User: The target is the cupin type-1 domain of germin-like protein 8-14 from Oryza sativa subsp. japonica.

Target sequence: HGLAAAGNTSNLIKAAVTPAFVGQFPGVNGLGISAARLDIAVGGVVPLHTHPAASELLFVTQGTVAAGFITSSSNTVYTRTLYAGDIMVFPQGLLHYQYNAGQSAAVALVAFSGPNPGLQITDYALFANNLPSAIVEKVTFLDDAQVK

Starting binder sequence: SEEELAEELFKEMEPPAKKIREIFQRALERAKENGDAEIEFTEEDLKELREILASREFQEAMKKLS

The predicted pose of the binder on its target:
Amino acid sequence: HGLAAAGNTSNLIKAAVTPAFVGQFPGVNGLGISAARLDIAVGGVVPLHTHPAASELLFVTQGTVAAGFITSSSNTVYTRTLYAGDIMVFPQGLLHYQYNAGQSAAVALVAFSGPNPGLQITDYALFANNLPSAIVEKVTFLDDAQVK
Amino acid sequence: SEEELAEELFKEMEPPAKKIREIFQRALERAKENGDAEIEFTEEDLKELREILASREFQEAMKKLS
Repeated sequence: HGLAAAGNTSNLIKAAVTPAFVGQFPGVNGLGISAARLDIAVGGVVPLHTHPAASELLFVTQGTVAAGFITSSSNTVYTRTLYAGDIMVFPQGLLHYQYNAGQSAAVALVAFSGPNPGLQITDYALFANNLPSAIVEKVTFLDDAQVK
Repeated sequence: SEEELAEELFKEMEPPAKKIREIFQRALERAKENGDAEIEFTEEDLKELREILASREFQEAMKKLS
């Protein structure tokens, strides 16, 4: 179950999400959670996104990950720089991100509070579909490149 | 200050965060011992993780962070 970068080696994100649990255990489907491995190459980013149906836990096993989320209650940004052994949480539905802040590959384990967290990536929703640019400009503060 | 508020909020996560870290750490250690490139959670790991994620303590902490 991938963030947009599953198996993607393009210049856009340089990150991959791989299931961390092989389905050899019959009880897994009834547990109501899901888990994955996150790999972020140097210069890689998991862009701003949300999981509408689950909260996310992230545990860094290798490298350095910068991560944050933005609250809905007060538009407050919470950020952390995470090293091996550190964890971060991302409450359900909130915009959040992770990127490699180090000079070597970063690896993290991820768990979601639901079996199917869903995914909406902000830039894909605004620019990588057939939503006309005139509508994007009308419903955001964006114009040609003037966002401050 | 905003830094003090953030620290206070994450402090409430410490008990569930400790248990979560132990589960993840065990899975990582098993993968290293077996020479596996893949990290696997056991059924017991996932049940413990599910309990934490469903707990009132975790859900209240998520509400406070939202």

Model: The structures and binding outcomes here are all predictions, with no measured affinities behind them.

User: How would Gln25Glu/Glu38Arg change the binder's engagement with the target?

Model: It leaves predicted engagement about the same. Glu25 rests against target Phe59, which the glutamine only grazed, and Arg38 reaches target His1, whereas the glutamate had no lasting partner. These additions bring no clear benefit, so the starting design remains the template.

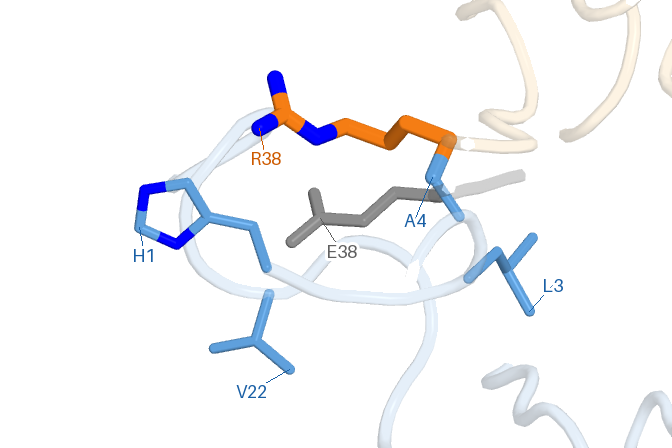
Glu38Arg is shown near target His1, Leu3, Ala4 and Val22, with the old side chain gray, the new one orange and target residues blue. Dashes in these pictures mark polar contacts in a single prediction; the text goes by what most predictions agree on, which may be fewer bonds.

User: Does Phe24Tyr/Ala37Leu strengthen the binder's hold?

Model: No, predicted binding gets weaker, and the template stays. Phe24, in the binder's first helix, lay against target Phe59 and Leu109, while loop residue Ala37 brushed target Arg37. The variant has no reliable pose. A hydroxyl may suit that greasy patch poorly, but the bulkier Leu37 could also be responsible.

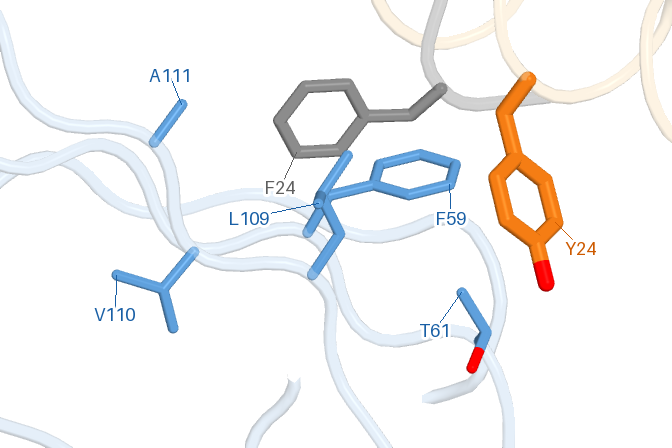
Phe24Tyr is shown with target Phe59, Thr61 and Leu109.

User: Rate Ala6Ser/Phe24Gly/Ala37Lys/Ile39Tyr: helps, hurts, or neutral?

Model: Neutral in the predictions, so the template is unchanged. Ser6 loosens the contact with target Tyr78, Gly24 gives up most of the ring's packing, and binder Phe58 leaves target Leu57. Meanwhile, Lys37's backbone hydrogen-bonds to target Arg37, and Tyr39 covers target Arg37 and Val107 as well as Leu109. These loop gains may offset the losses; at least in this combination, Phe24 is dispensable.

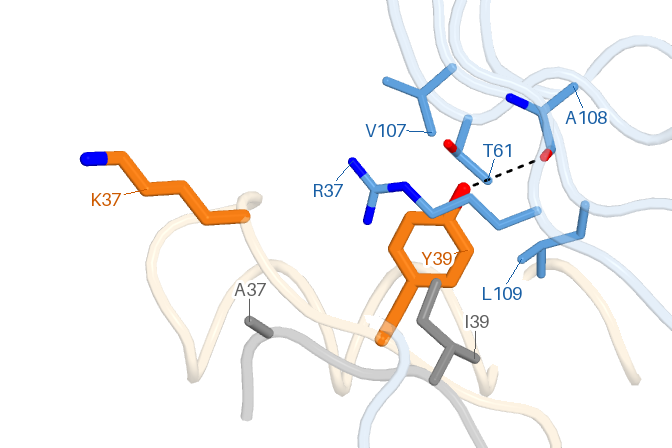
Ile39Tyr and Ala37Lys are shown with target Arg37, Val107 and Leu109.

User: What would Glu40Pro/Glu43Ser do to engagement?

Model: Predicted engagement hardly moves, and neither mutation is kept. Loop residue Glu40 leaned on target Val22, whereas proline just skims target Leu3. Position 43, in the second helix, has no persistent contact either way. Neither glutamate appears to contribute much here.

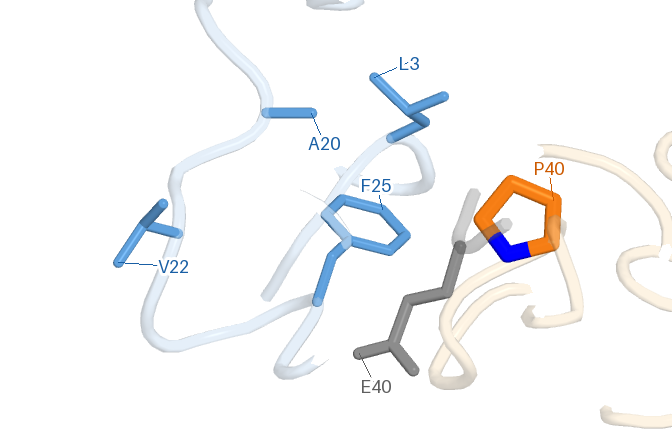
Glu40Pro is shown with target Leu3, Ala20, Val22 and Phe25.

User: Does Leu5Phe/Leu65Trp tighten the binder's grip?

Model: No, predicted binding stays roughly where it was, as does the template. Phe5 sits more fully on target Tyr78 than leucine did, but binder Leu9 loses that contact. In the third helix, Trp65 trades leucine's packing against target Phe69 for glancing contacts around it, while binder Phe58 picks up target Val89. The larger rings seem only to redistribute contact.

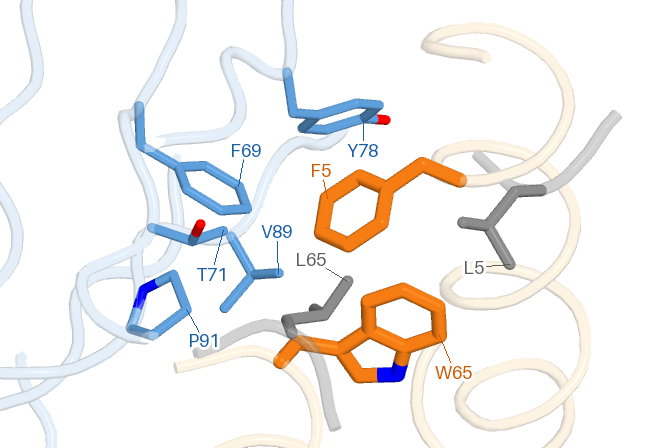
Leu65Trp and Leu5Phe are shown with target Phe69, Thr71, Tyr78 and Pro91.

User: Does Arg21Lys/Arg50Lys/Leu53Met help, hurt, or make no difference?

Model: It helps predicted binding, and this becomes the template. Met53, in the second helix, keeps leucine's contacts with target Ile33, Leu57 and Ser113 and adds Phe112. Lys50 preserves the hydrogen bond to target Leu31's backbone but leaves Ile33. Lys21 swaps a hydrogen bond to target Gly85's backbone for packing on Ile87. Flexible methionine may fit this hydrophobic surface better, though the step does not isolate it.

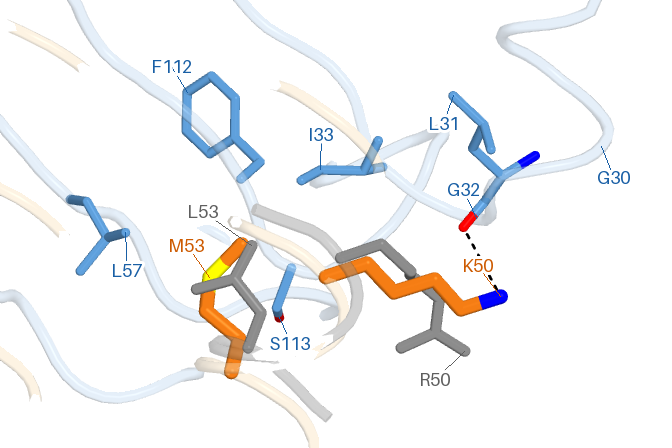
Leu53Met and Arg50Lys are shown with target Leu31, Ile33, Leu57, Phe112 and Ser113.

User: How would Phe10Gly/Lys47Arg affect engagement?

Model: It strengthens predicted engagement, and both mutations join the template. Phe10, in the first helix, touched target Phe69, Arg80, Met88 and Val89; glycine keeps none of these contacts. Arg47 lies against target Leu31 as lysine did, and binder Glu40 gains target Phe21. Losing so much packing does not explain an improvement, although removing the ring might let the binder settle differently.

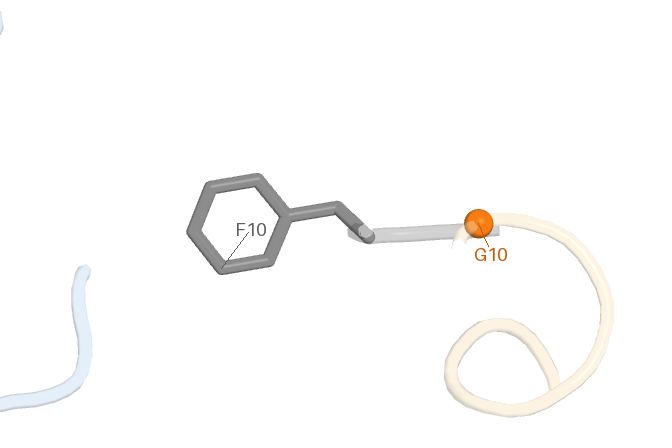
Phe10Gly is shown with the old binder laid onto the new pose and no target residue near enough to draw.

User: Does Glu38Arg/Ala54Gln strengthen the hold on the target?

Model: No, binding is predicted to weaken, so the template stands. In this template, Glu38 touches target Gly2 and hydrogen-bonds to its backbone; arginine abandons that for target Val22. Position 54, in the second helix, stays out of steady contact. The lost bond may be the cost, even though binder Lys50 gains one to target Leu31's backbone.

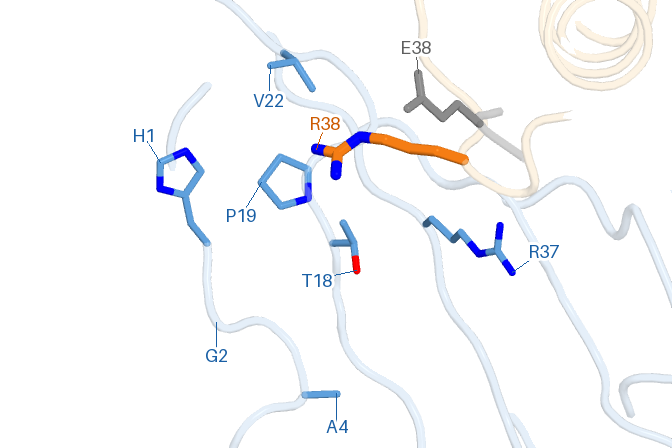
Glu38Arg is shown with target Gly2, Val22 and Arg37.

User: Rate Ile20Ala/Gln25Glu: helps, hurts, or neutral?

Model: Helps, by prediction, and both are carried forward. Ala20 only grazes target Leu57 and Ile87, where isoleucine packed, and Glu25 settles against target Phe59. Binder Met13 gains target Val89, while Lys21 shifts from target Ile87 to Phe59 and hydrogen-bonds to Gly85's backbone. A smaller residue may let the first helix seat better. Gln25Glu brought no gain in the first step, but its partner and template differed.

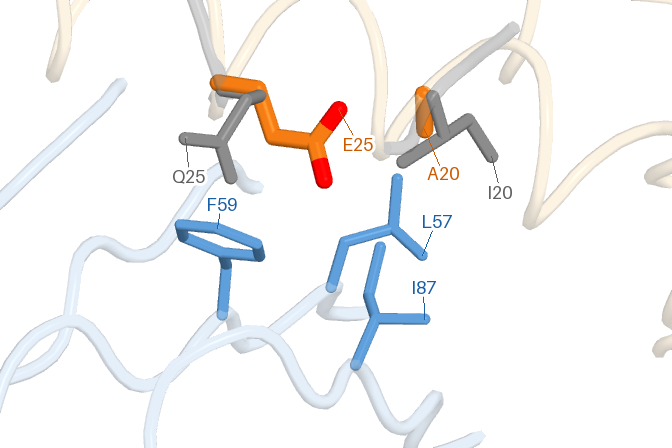
Ile20Ala and Gln25Glu are shown with target Leu57, Phe59 and Ile87.

User: How would Ala17Leu/Ile39Thr/Gln59Glu/Met62Val change engagement?

Model: Predicted engagement gets stronger, making this the new template. Leu17, in the first helix, packs against target Ile87, which alanine hardly reached. Thr39 keeps target Leu109 but loses Thr61, Val62 keeps target Pro91 but loses Ser55 and Val89, and binder position 59 remains off the interface. The second helix also sheds contacts with target Phe25 and Glu56. Leucine's hydrophobic contact is a plausible source of the gain, but it is not tested alone.

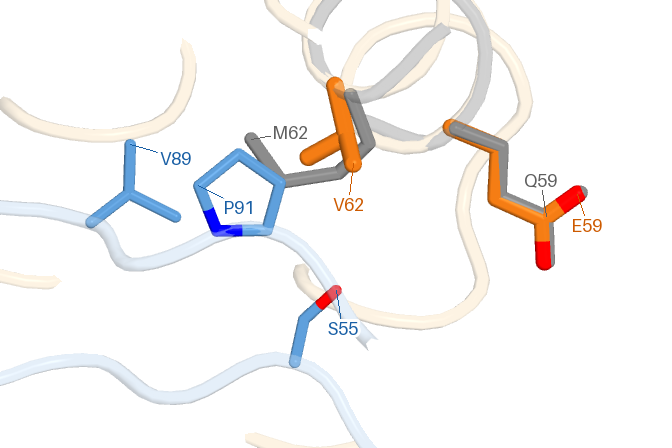
Met62Val and Gln59Glu are shown with target Ser55, Val89 and Pro91.

User: Does Leu28Val/Glu40Val make the binder hold on more firmly?

Model: No, predicted binding is about level, and the template stays. At the end of the first helix, the shorter Val28 loosens leucine's contact with target Thr61. Val40 leaves target Val22 for Leu3, Ala20 and Leu109. The loop's new hydrophobic packing may simply balance the helix's loss.

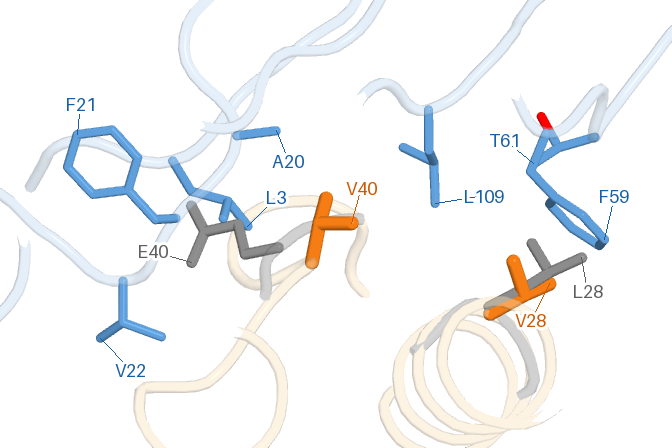
Glu40Val and Leu28Val are shown with target Leu3, Ala20, Val22, Thr61 and Leu109.

User: Is Gly10Met/Ser66Asn helpful, harmful, or neutral?

Model: Neutral, as modelled, so neither is adopted. Met10 reaches target Tyr78 and Val89 where glycine made no lasting contact. At the binder's tip, Asn66 retains the backbone bonds to target Ser72 and Ser73 and adds a side-chain bond to Ser72, while binder Leu65 gains target Pro91. The contacts do not explain why these additions bring nothing.

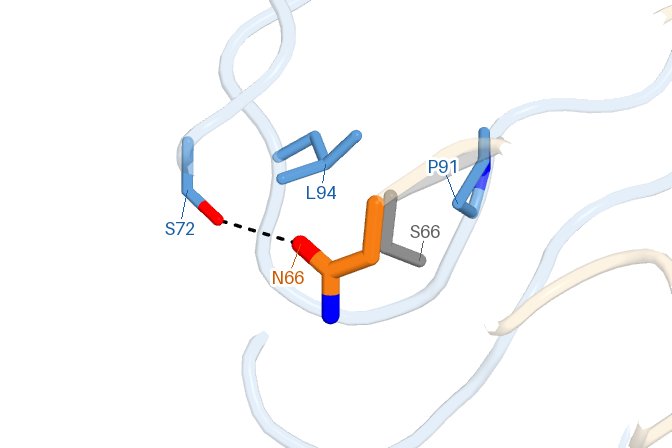
Ser66Asn is shown with target Ser72, Pro91 and Leu94.

User: What would Ala6Val/Phe24Val/Leu49Val/Met53Asp do to engagement?

Model: It sharply weakens predicted engagement, leaving no trustworthy pose, and the template is retained. Ala6 and Leu49 touched the target only lightly. However, Phe24 covered target Leu57, Phe59, Ile87 and Leu109, and Met53 lay among target Ser55, Leu57, Ala111, Phe112 and Ser113. Burying aspartate's charge there is a likely penalty. Shrinking Phe24 may add to it, though glycine was tolerated in an earlier combination.

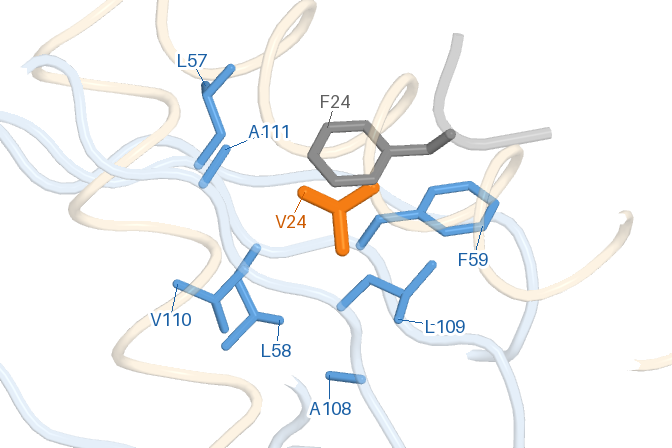
Phe24Val is shown near target Leu57, Phe59 and Leu109, with the variant laid onto the earlier design's pose.

User: On the current template, does Glu38Arg/Ala54Gln strengthen binding?

Model: No, predicted binding stays about the same, and the pair is not kept. Glu38 now only brushes target Ala4 and Arg37, so arginine, which also skims Arg37, has no hydrogen bond to forfeit. That may be why the pair is tolerated this time. Previously idle position 54 bonds through glutamine to the backbones of target Gly32 and Ser113, but binder Lys50 gives up those same partners for Leu31's backbone.

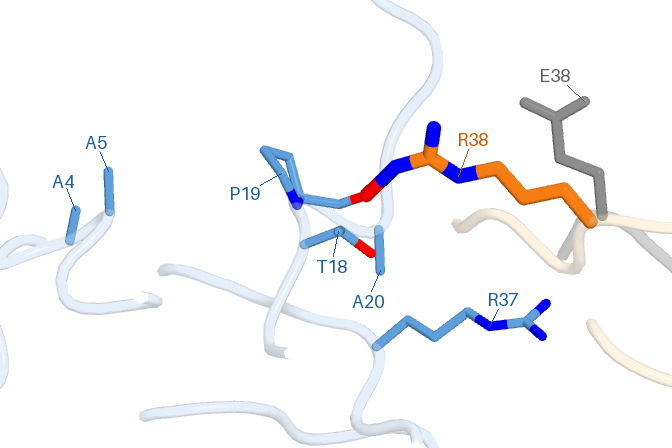
Glu38Arg is shown with target Ala4, Thr18, Pro19 and Arg37.

User: Rate Leu49Met/Lys50Ser/Phe58Leu/Ser66Thr: helps, hurts, or neutral?

Model: Hurts badly in the predictions, so the template holds. Ser50 bonds to target Leu31's backbone but loses lysine's bonds to Gly32 and Ser113. Phe58 covered target Ser55, Leu57 and Val89, whereas leucine merely grazes Val89. Thr66 gains target Leu94 but loses the backbone pairing with Ser72 and Ser73. Met49's firmer contact with target Ile33 and Ala111, and small gains elsewhere, apparently cannot cover these losses.

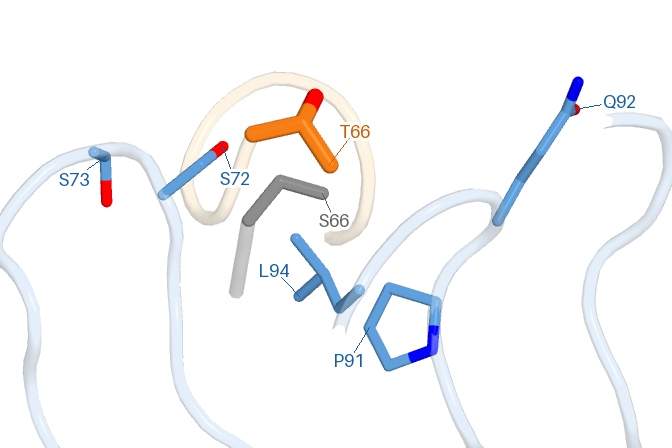
Ser66Thr is shown with target Ser72, Ser73 and Leu94.

User: How would Ala6Val/Phe58Ser/Leu65Pro change engagement?

Model: Predicted engagement falls steeply, with no dependable pose, and the template is unchanged. Ser58 removes the ring that lay on target Leu57 and Val89. Leu65 made only light contacts around target Phe69 and Pro91, but proline could distort the helix beside the binder's hydrogen-bonded tip. Ala6 just skimmed target Tyr78, yet valine there also featured in another steep drop, so it cannot be cleared.

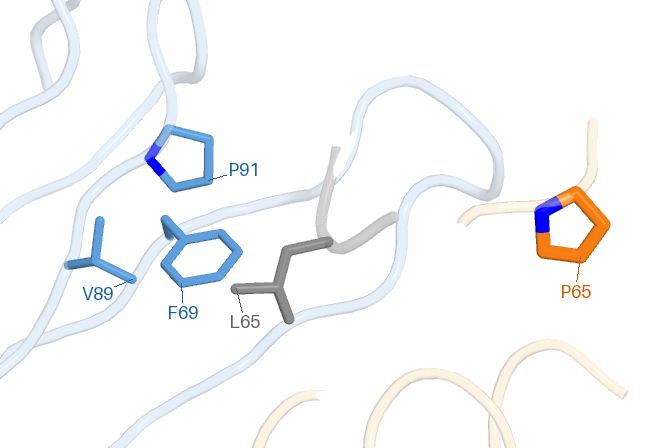
Leu65Pro is shown near target Phe69, Val89 and Pro91, with the variant laid onto the earlier design's pose.

User: Which design comes out best, and what does this target want from a binder?

Model: The best is the template completed by Ala17Leu/Ile39Thr/Gln59Glu/Met62Val. It is predicted to bind far better than the start, with a confidently modelled interface.

Final binder sequence: SEEELAEELGKEMEPPLKKAKEIFERALERAKENGDAETEFTEEDLRELKEIMASREFEEAVKKLS

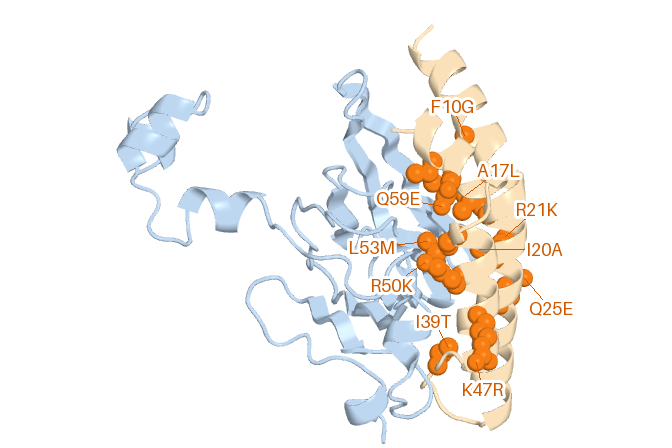
The whole final complex is shown with the target pale blue, the binder pale orange and side chains that differ from the start as orange spheres.

The predictions favor hydrophobic coverage of the target's strands around Leu57, Phe59, Ile87, Val89 and Leu109. The binder supplies it through Met13, Leu17, Phe24, Met53 and Phe58, with Phe41 on target Ala20, Ala35 and Leu109. Position 53 suits a flexible nonpolar side chain, and position 58 appears to prefer an aromatic ring. Bulk is not always rewarded: small residues at binder positions 10 and 20 accompany predicted gains.

Around that core, the predictions favor hydrogen bonds to the target's backbone, from the long side chains of Lys21 to target Gly85 and Lys50 to target Gly32 and Ser113. The binder's own backbone pairs with target Ala20 and Val22 at Phe41, and with target Ser72 and Ser73 at Ser66, where asparagine also fits.

They argue against a charge at binder position 53, shorter side chains at 50 and 58, and proline at 65, with caution over tyrosine or valine at 24 and valine at 6. Each warning comes from combined mutations, so the individual blame remains an inference.